# Editing an antibody against a Mucilaginibacter protein

A proline sits in a loop at one side of a largely helical site, among methionines, leucines and acidic residues. The site belongs to our target, a Mucilaginibacter protein annotated as a viral A-type inclusion protein, of which this sequence may be one domain.

Target: MKKISIVLLTAFILSGCGDKRAEQKAILGDVLKIHEKVMSDDEQLTKNKMQLDTIIKENKLSKLDSAKLLSAKLVAADSLMDKWMHDFEPDQTKKSTEDAVVYMKAQKKQIMAIDSELNAAVKESNQYLIKVKSK

Starting antibody Fv: VH: EVKLQESGAELVKPGASVKLSCKASGYRFTKYTMDWVKQRPGQGLEWIGNINAGDGKTNYNEKFKNKATLTVDTSSSTAYMQLSSLTSDDSAVYYCARRIKPNVGGGGTGLDFWGQGTSVTVSS VL: DIVMTQSQKFMSTSVGDRVSITCKASQNVKIYASWYQQKPGKSPKPLIYWASIRFTGVPDRFTGSRSGTDFTLTISNVQSEDLADYFCEQNYNFPFTFGAGTKLELK

Co-folded model of the target and the binder:
């Protein structure tokens, strides 16, 4: 009974410390994957923005309000991505491991929200541009 | 798929100028810097400078400030480097390579995609 | 300018070995060091950025680490295709600078 208790305590301590360092690295990996996805989706954002700008420039009233709204959504999503990258601090070595995990979790939440907003804006503008395909 | 396609090899005379190109595809050109790197035969790598493909802002290694001029054409997703007043010391392979724009504090990532390199030979 | 010093110009190894290539920065560059592999006649290939993060597609046998201004690229279970030149880079302050390189050779 005492030997079993000692082994369990030792495994718990080692697993606990390793779990925190592994958790930080895993969360950073997730953040970087999502950021790569967001950056790769920019090509469609750029194409949609250019087509919307053409419609806005033609100044056709029935299409103008929707094109302006969708262009603003694309600009907003793009700006959130730029700000996130500008503000992201990959060097967490001055923090405790626990504080670094808290930071990385917050960054993951933020980049996931940016990904969702970008995807929504691209999807909505795709649907709009399909409707005006006879352009 | 990210690609950086550099222009072909150059054989030029001393005192001439040459303009090298690097055509990017498969990613949002304006979200990255394009960095240029020199490698003389059998030697290491020298950072020449970079250009922000979005706004055209440049940073030069002081060693190359009066040698290299970096430009971009966003409509063709192409970066250019002009080398002026060529001497035999300019004979090298020149790489373009992209880097994501630096975050707060000036630090950046590494160069994640490289062109195939352009060989420049200055005949003496 | 920040000098990146790779003190070993050449390293001999055997398939299956573990090898460590070192790079020392002349100033604090925080985590902003990268590693590249270059084979003869080819452009450099990215391995590591932010001292310890592998670029996508880089095998797990390549690991990077930092201790202060000392950076280490470790190749475990060396393969014949790992014969190459290895360069470190600091990308903390302009001008960005490379180490002179370390050539990895088979015995």
């Amino acid at each position: 009974m005492k030997k079993i208790s000692i082994v369990l305590l030792t495994a718990f301590i080692l697993s606990g410390c390793g779990d925190k360092r592994a958790e930080q690295k895993a969360i950073l990996g997730d953040v970087l994957k999502i950021h790569e996805k967001v950056m790769s989706d920019d090509e469609q954002l750029t194409k949609n923005k250019m087509q919307l700008d053409t419609i806005i420039k033609e100044n056709k009233l029935s299409k103008l309000d929707s094109a302006k709204l969708l262009s603003a959504k694309l600009v907003a999503a793009d700006s959130l991505m730029d700000k996130w990258m500008h503000d992201f601090e990959p060097d967490q070595t001055k923090k405790s491991t626990e504080d670094a995990v808290v930071y990385m979790k917050a960054q993951k939440k933020q980049i996931m929200a940016i990904d969702s907003e970008l995807n929504a804006a691209v999807k909505e503008s795709n649907q709009y541009l399909i409707k005006v395909k006879s352009k | 798929e990210v690609k950086l396609q550099e222009s072909g090899a150059e054989l030029v005379k001393p005192g001439a100028s040459v303009k090298l190109s690097c055509k990017a595809s498969g990613y949002r050109f304006t979200k990255y810097t394009m960095d240029w790197v020199k490698q003389r035969p059998g030697q290491g790598l020298e950072w020449i400078g970079n250009i922000n493909a979005g706004d055209g802002k440049t940073n030069y290694n002081e060693k190359f400030k009066n040698k290299a001029t970096l430009t971009v054409d966003t409509s063709s997703s192409t970066a250019y480097m002009q080398l002026s007043s060529l001497t035999s010391d300019d004979s090298a392979v020149y790489y373009c390579a992209r880097r994501i724009k630096p975050n707060v504090g000036g630090g950046g990532t590494g160069l994640d995609f490289w062109g195939q390199g352009t060989s420049v030979t200055v005949s003496s | 300018d920040i000098v990146m010093t790779q003190s070993q110009k050449f390293m001999s190894t055997s398939v299956g070995d573990r090898v460590s290539i070192t790079c020392k920065a002349s100033q604090n560059v925080k985590i902003y060091a990268s590693w590249y592999q270059q084979k003869p006649g080819k452009s450099p290939k990215p391995l590591i950025y932010w001292a310890s993060i592998r670029f996508t597609g880089v095998p797990d046998r390549f690991t990077g680490s930092r201790s202060g201004t000392d950076f280490t690229l470790t190749i475990s279970n060396v393969q014949s295709e790992d014969l190459a030149d290895y360069f470190c880079e600091q990308n903390y302050n302009f001008p960005f600078t490379f180490g002179a390189g370390t050539k990895l050779e088979l015995k």

HC and LC mark the antibody's heavy and light chains, each numbered sequentially; residues without either label are the target's. Every structure here is a prediction, and every verdict on binding is inferred from those structures without measurement. Each variant is compared with the template, the best design so far.

## HC p.Lys31Arg, HC p.Val104Phe and LC p.Ser52Tyr

Problem: What happens when CDR-H1, CDR-H3 and CDR-L2 each receive a larger side chain?

Solution: The combination is predicted to be beneficial and becomes the template. HC Lys31 packs against Met39 and Met81 and forms salt bridges with Asp78 and Asp82. Arginine gives up Met81 but adds a bridge to Asp42.

HC Val104 meets His86 through packing and a backbone hydrogen bond, whereas phenylalanine lies against Met85, Phe88 and Pro90. Neither residue at LC 52 makes steady contact. The pose shifts, and a hydrogen bond to the Phe88 backbone passes from HC Asn103 to HC Gly105. With three simultaneous edits, we cannot credit any one.

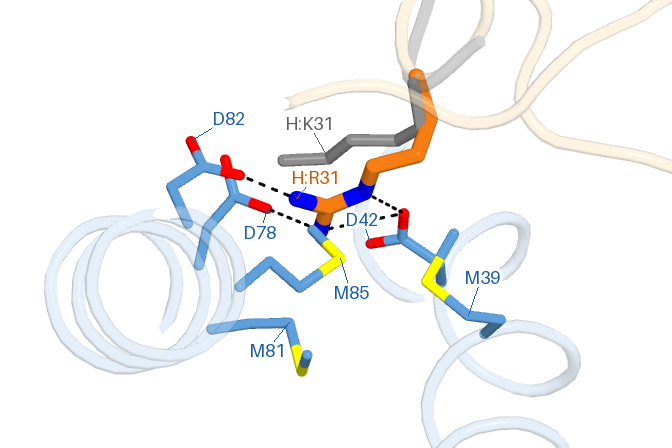
HC p.Lys31Arg near Met39, Asp42, Asp78 and Asp82, with the old side chain gray, the new one orange and target residues blue. Dashes in these pictures mark polar contacts in a single prediction; the description keeps to bonds found in a majority of the models.

## HC p.Pro102Phe

Problem: Can an aromatic ring replace the proline in CDR-H3?

Solution: The calculation favors this edit, and it joins the template. Proline rests on Met85 and His86; phenylalanine keeps Met85 and trades His86 for His35, Trp84 and Phe88. The larger ring probably buries more of this aromatic and nonpolar surface.

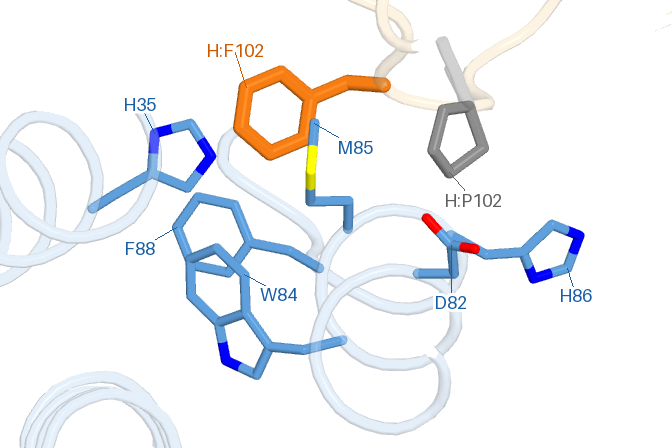
HC p.Pro102Phe among His35, Trp84, Met85, His86 and Phe88.

## HC p.Tyr32Arg

Problem: How does a further positive charge fare in CDR-H1?

Solution: It is computed to be unfavorable, so HC Tyr32 stays. Tyrosine packs against Met39, which arginine only grazes, and no salt bridge appears. HC Phe104 picks up His86, evidently too little to compensate. A flat ring seems a better partner for methionine than a flexible, charged chain.

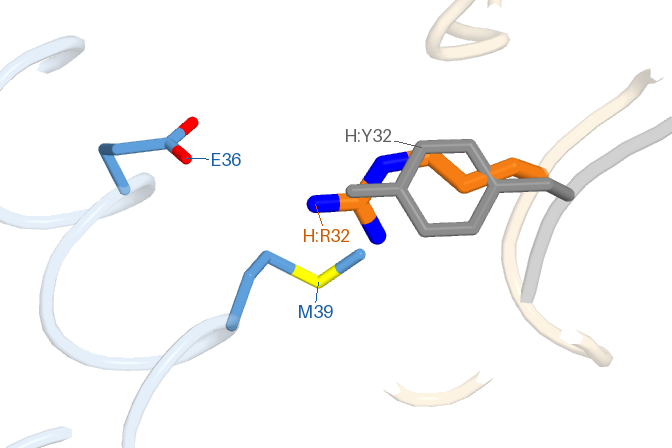
HC p.Tyr32Arg beside Glu36 and Met39.

## LC p.Tyr52Ser

Problem: What follows if this CDR-L2 position returns to serine?

Solution: The reversal is predicted to be neutral, and the template keeps tyrosine. The ring only brushes Lys25, and serine has no lasting contact, so there appears to be little to lose.

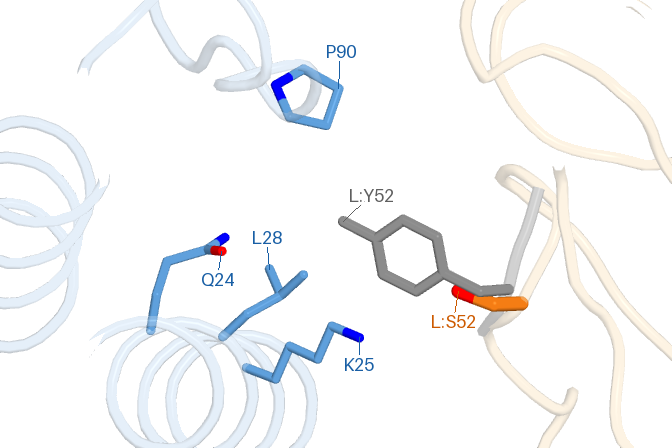
LC p.Tyr52Ser near Lys25 and Leu28.

## LC p.Tyr52Phe

Problem: What if the same position keeps its ring but sheds the hydroxyl?

Solution: The calculation shows no real preference, leaving the template unchanged. Phenylalanine settles against Leu28, where tyrosine merely skims Lys25. The nonpolar pairing is chemically reasonable, but a new contact need not bring a gain.

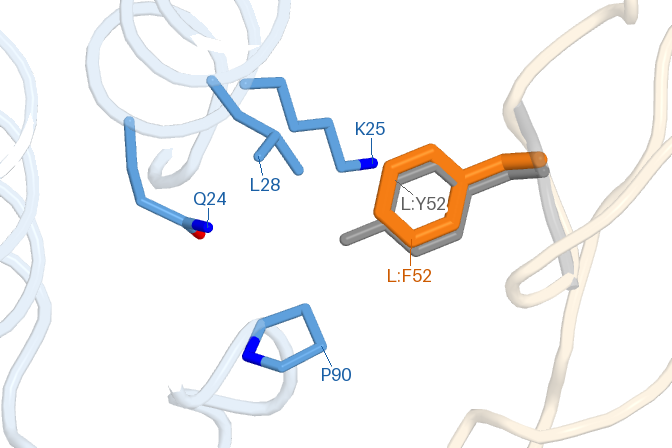
LC p.Tyr52Phe near Lys25 and Leu28.

## HC p.Ile100Val

Problem: Does one carbon fewer matter at this CDR-H3 position?

Solution: The edit is computed to be neutral and is not adopted. Both side chains make only glancing contact with His35 and Met85, suggesting that the extra carbon contributes little.

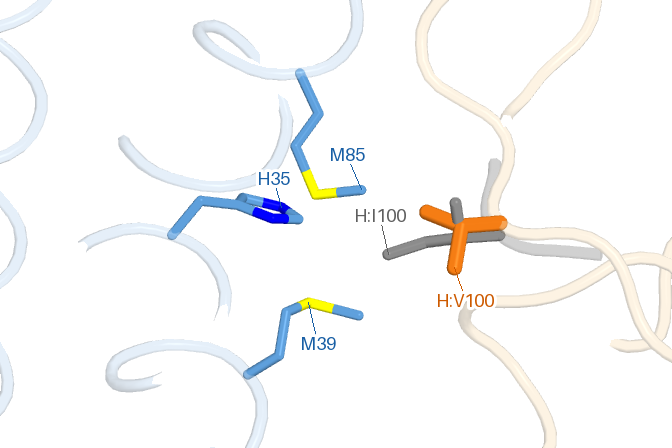
HC p.Ile100Val near His35 and Met85.

## HC p.Tyr27Phe, HC p.Arg31Gly and LC p.Tyr52Phe

Problem: What comes of removing two hydroxyls and a whole CDR-H1 side chain?

Solution: This variant is strongly disfavored by the calculation and is set aside. HC Arg31 packs against Met39, Asp42 and Met85 and bridges Asp42, Asp78 and Asp82; glycine retains only a faint touch on Met85. HC Phe27 loses tyrosine's marginal contact with Glu43, while LC Phe52 sits more firmly on Lys25. HC Arg28 gains a bridge to Asp82 without rescuing the variant.

Since the LC edit alone is predicted to be neutral, suspicion falls on the HC pair, especially the lost arginine, though this variant cannot separate them.

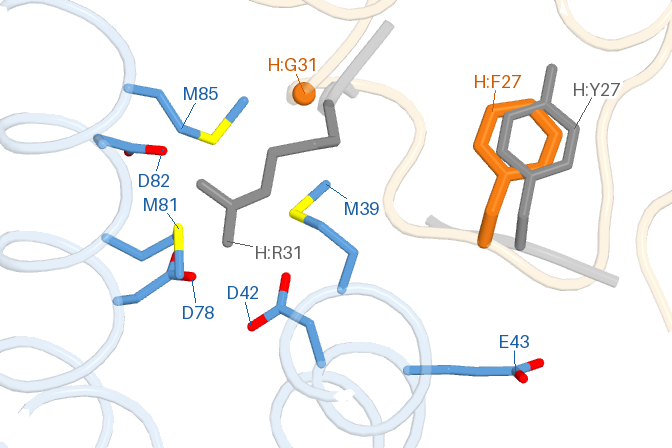
HC p.Arg31Gly and HC p.Tyr27Phe with Met39, Asp42, Glu43, Asp78 and Asp82.

## LC p.Tyr49His

Problem: How does histidine serve in the framework just before CDR-L2?

Solution: A neutral outcome is predicted, and the template stands. Histidine packs against Leu32, which tyrosine hardly reaches. LC Tyr32 also gains Asp91, and LC Trp50 gains Leu28. These contacts do not explain the absence of a benefit.

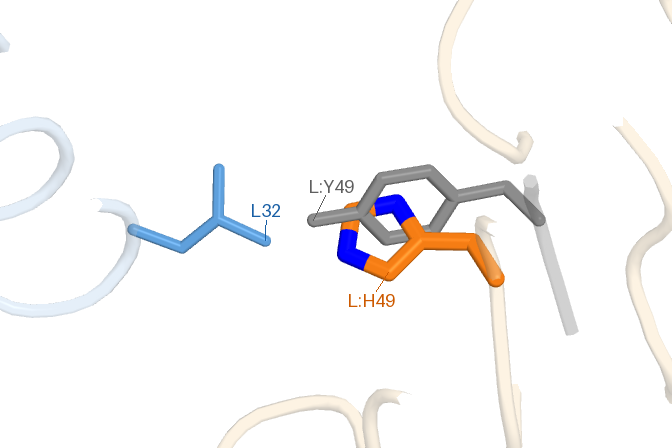
LC p.Tyr49His beside Leu32.

## HC p.Arg31Ser

Problem: Can a small polar residue stand in for this CDR-H1 arginine?

Solution: Serine is predicted to be highly deleterious, so arginine remains. All the position's salt bridges vanish, and packing dwindles to weak contacts with Met39, Asp82 and Met85. HC Arg28 loses its bridge to Asp42 as well. This single edit implicates position 31 directly: the aspartate cluster apparently needs a long, positive side chain.

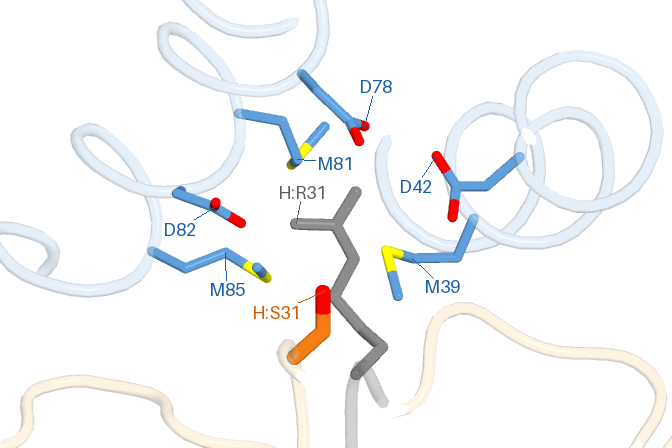
HC p.Arg31Ser facing Met39, Asp42, Asp78 and Asp82.

## LC p.Tyr52Leu

Problem: What does an aliphatic side chain do at LC 52?

Solution: Leucine is neither favored nor disfavored, and tyrosine is retained. Slight contact with Lys25 becomes proper packing, perhaps too exposed to matter.

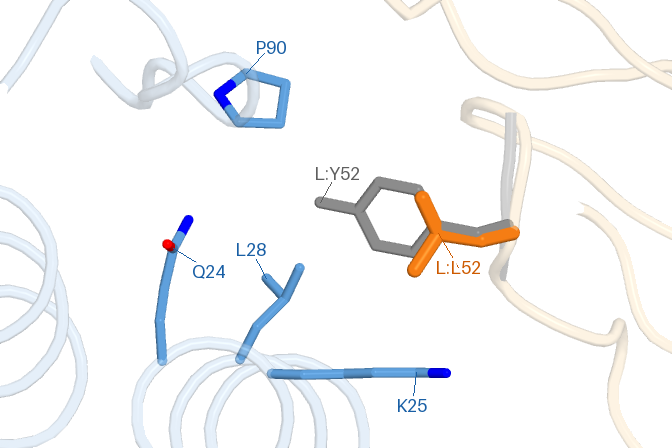
LC p.Tyr52Leu near Lys25 and Leu28.

## HC p.Phe104Ile

Problem: How does a branched side chain compare with this CDR-H3 ring?

Solution: The exchange is computed to be neutral, and phenylalanine stays. The ring contacts Phe88 and Pro90, isoleucine only Pro90. Nonpolar cover for the proline may be enough.

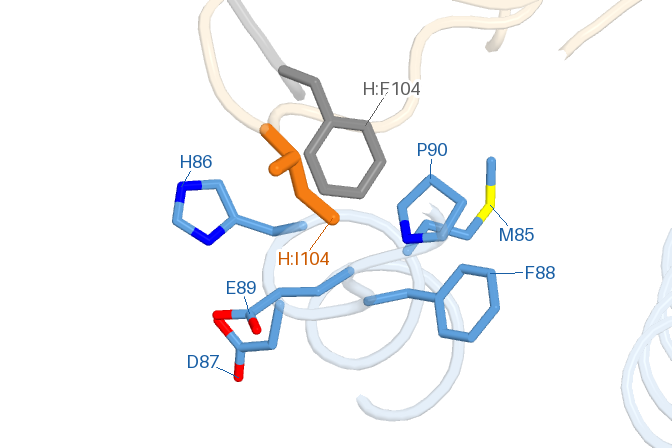
HC p.Phe104Ile near Phe88 and Pro90.

## LC p.Trp50Phe

Problem: What is the effect of a smaller aromatic residue in CDR-L2?

Solution: Phenylalanine is computed to be favorable and enters the template. Tryptophan packs against Leu32, Phe88 and Pro90; the smaller ring keeps Leu32 and Pro90, while LC Tyr32 gains Asp91. Less bulk may let the light chain seat better, although the contacts alone do not settle why.

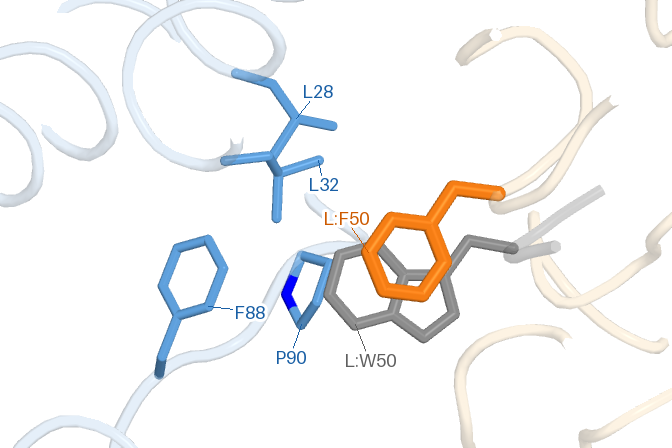
LC p.Trp50Phe among Leu32, Phe88 and Pro90.

## HC p.Arg31Lys

Problem: What happens when the original lysine returns to CDR-H1?

Solution: The calculation finds the change neutral, and the template keeps arginine. Lysine loses the Asp42 bridge but preserves Asp78, Asp82 and Met39 and adds packing against Met81. HC Arg28 gains a hydrogen bond to Thr46. Set beside serine and glycine, this suggests that charge and reach matter more than arginine's extra bridge.

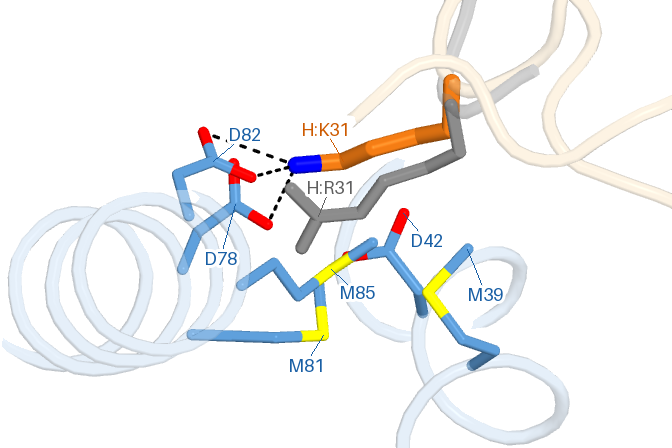
HC p.Arg31Lys with Met39, Asp42, Asp78, Met81 and Asp82.

## LC p.Tyr52Asp

Problem: How does a negative charge fare at LC 52?

Solution: Aspartate is predicted to be deleterious and is not carried forward. In this template, tyrosine packs against Lys25 and Leu28. Aspartate keeps Lys25 and forms a salt bridge with it, but loses Leu28. Because serine is tolerated in the earlier template, lost packing is probably not the whole story. Stripping water from a carboxylate near leucine may cost more than the bridge returns.

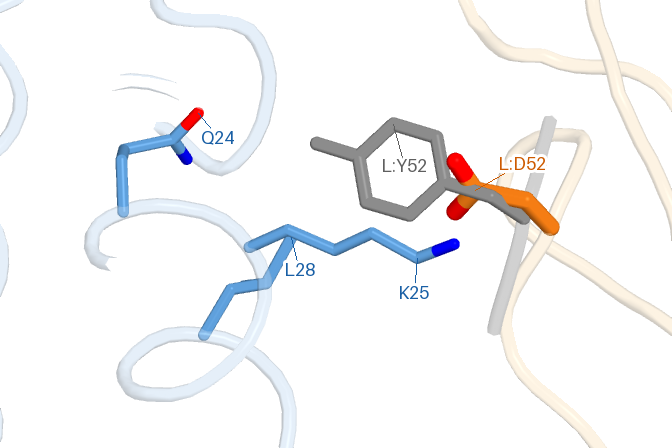
LC p.Tyr52Asp near Lys25 and Leu28.

## HC p.Asn103Asp

Problem: And what does a negative charge do in CDR-H3?

Solution: Here the prediction is neutral, and asparagine is kept. It lightly touches Met85 and His86, aspartate just His86. The side chain probably stays exposed enough to tolerate a charge.

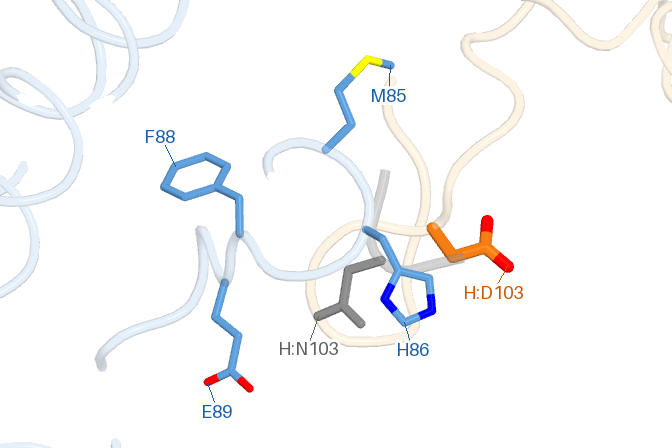
HC p.Asn103Asp near Met85 and His86.

## What the target asks of a binder

The best design carries HC p.Lys31Arg, p.Pro102Phe and p.Val104Phe with LC p.Trp50Phe and p.Ser52Tyr. The calculation favors it strongly over the start and models its interface confidently.

Final design: VH: EVKLQESGAELVKPGASVKLSCKASGYRFTRYTMDWVKQRPGQGLEWIGNINAGDGKTNYNEKFKNKATLTVDTSSSTAYMQLSSLTSDDSAVYYCARRIKFNFGGGGTGLDFWGQGTSVTVSS VL: DIVMTQSQKFMSTSVGDRVSITCKASQNVKIYASWYQQKPGKSPKPLIYFAYIRFTGVPDRFTGSRSGTDFTLTISNVQSEDLADYFCEQNYNFPFTFGAGTKLELK

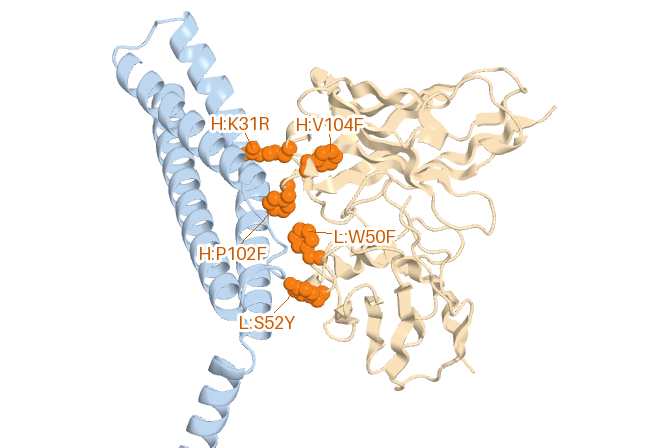
The final complex, with the target pale blue, the binder pale orange and side chains that differ from the start as orange spheres.

The predictions favor long, positive side chains facing Asp42, Asp78 and Asp82. HC Arg28 reaches the first two, and HC 31 serves comparably as arginine or lysine. Beside these charges, they favor aromatic packing: HC Tyr32 on Met39, HC Phe102 on Met85, and phenylalanine over tryptophan at LC 50, against Leu32 and Pro90.

In the final model, LC Lys30, Ile31 and Tyr32 cover the Glu89 to Asp91 loop, and LC Ile53 meets Leu28 and Leu32, though none is tested by an edit. HC 100, 103 and 104 and LC 49 tolerate the conservative edits tried, and LC 52 accepts varied uncharged residues. The predictions argue against a small residue at HC 31, arginine at HC 32 and aspartate at LC 52.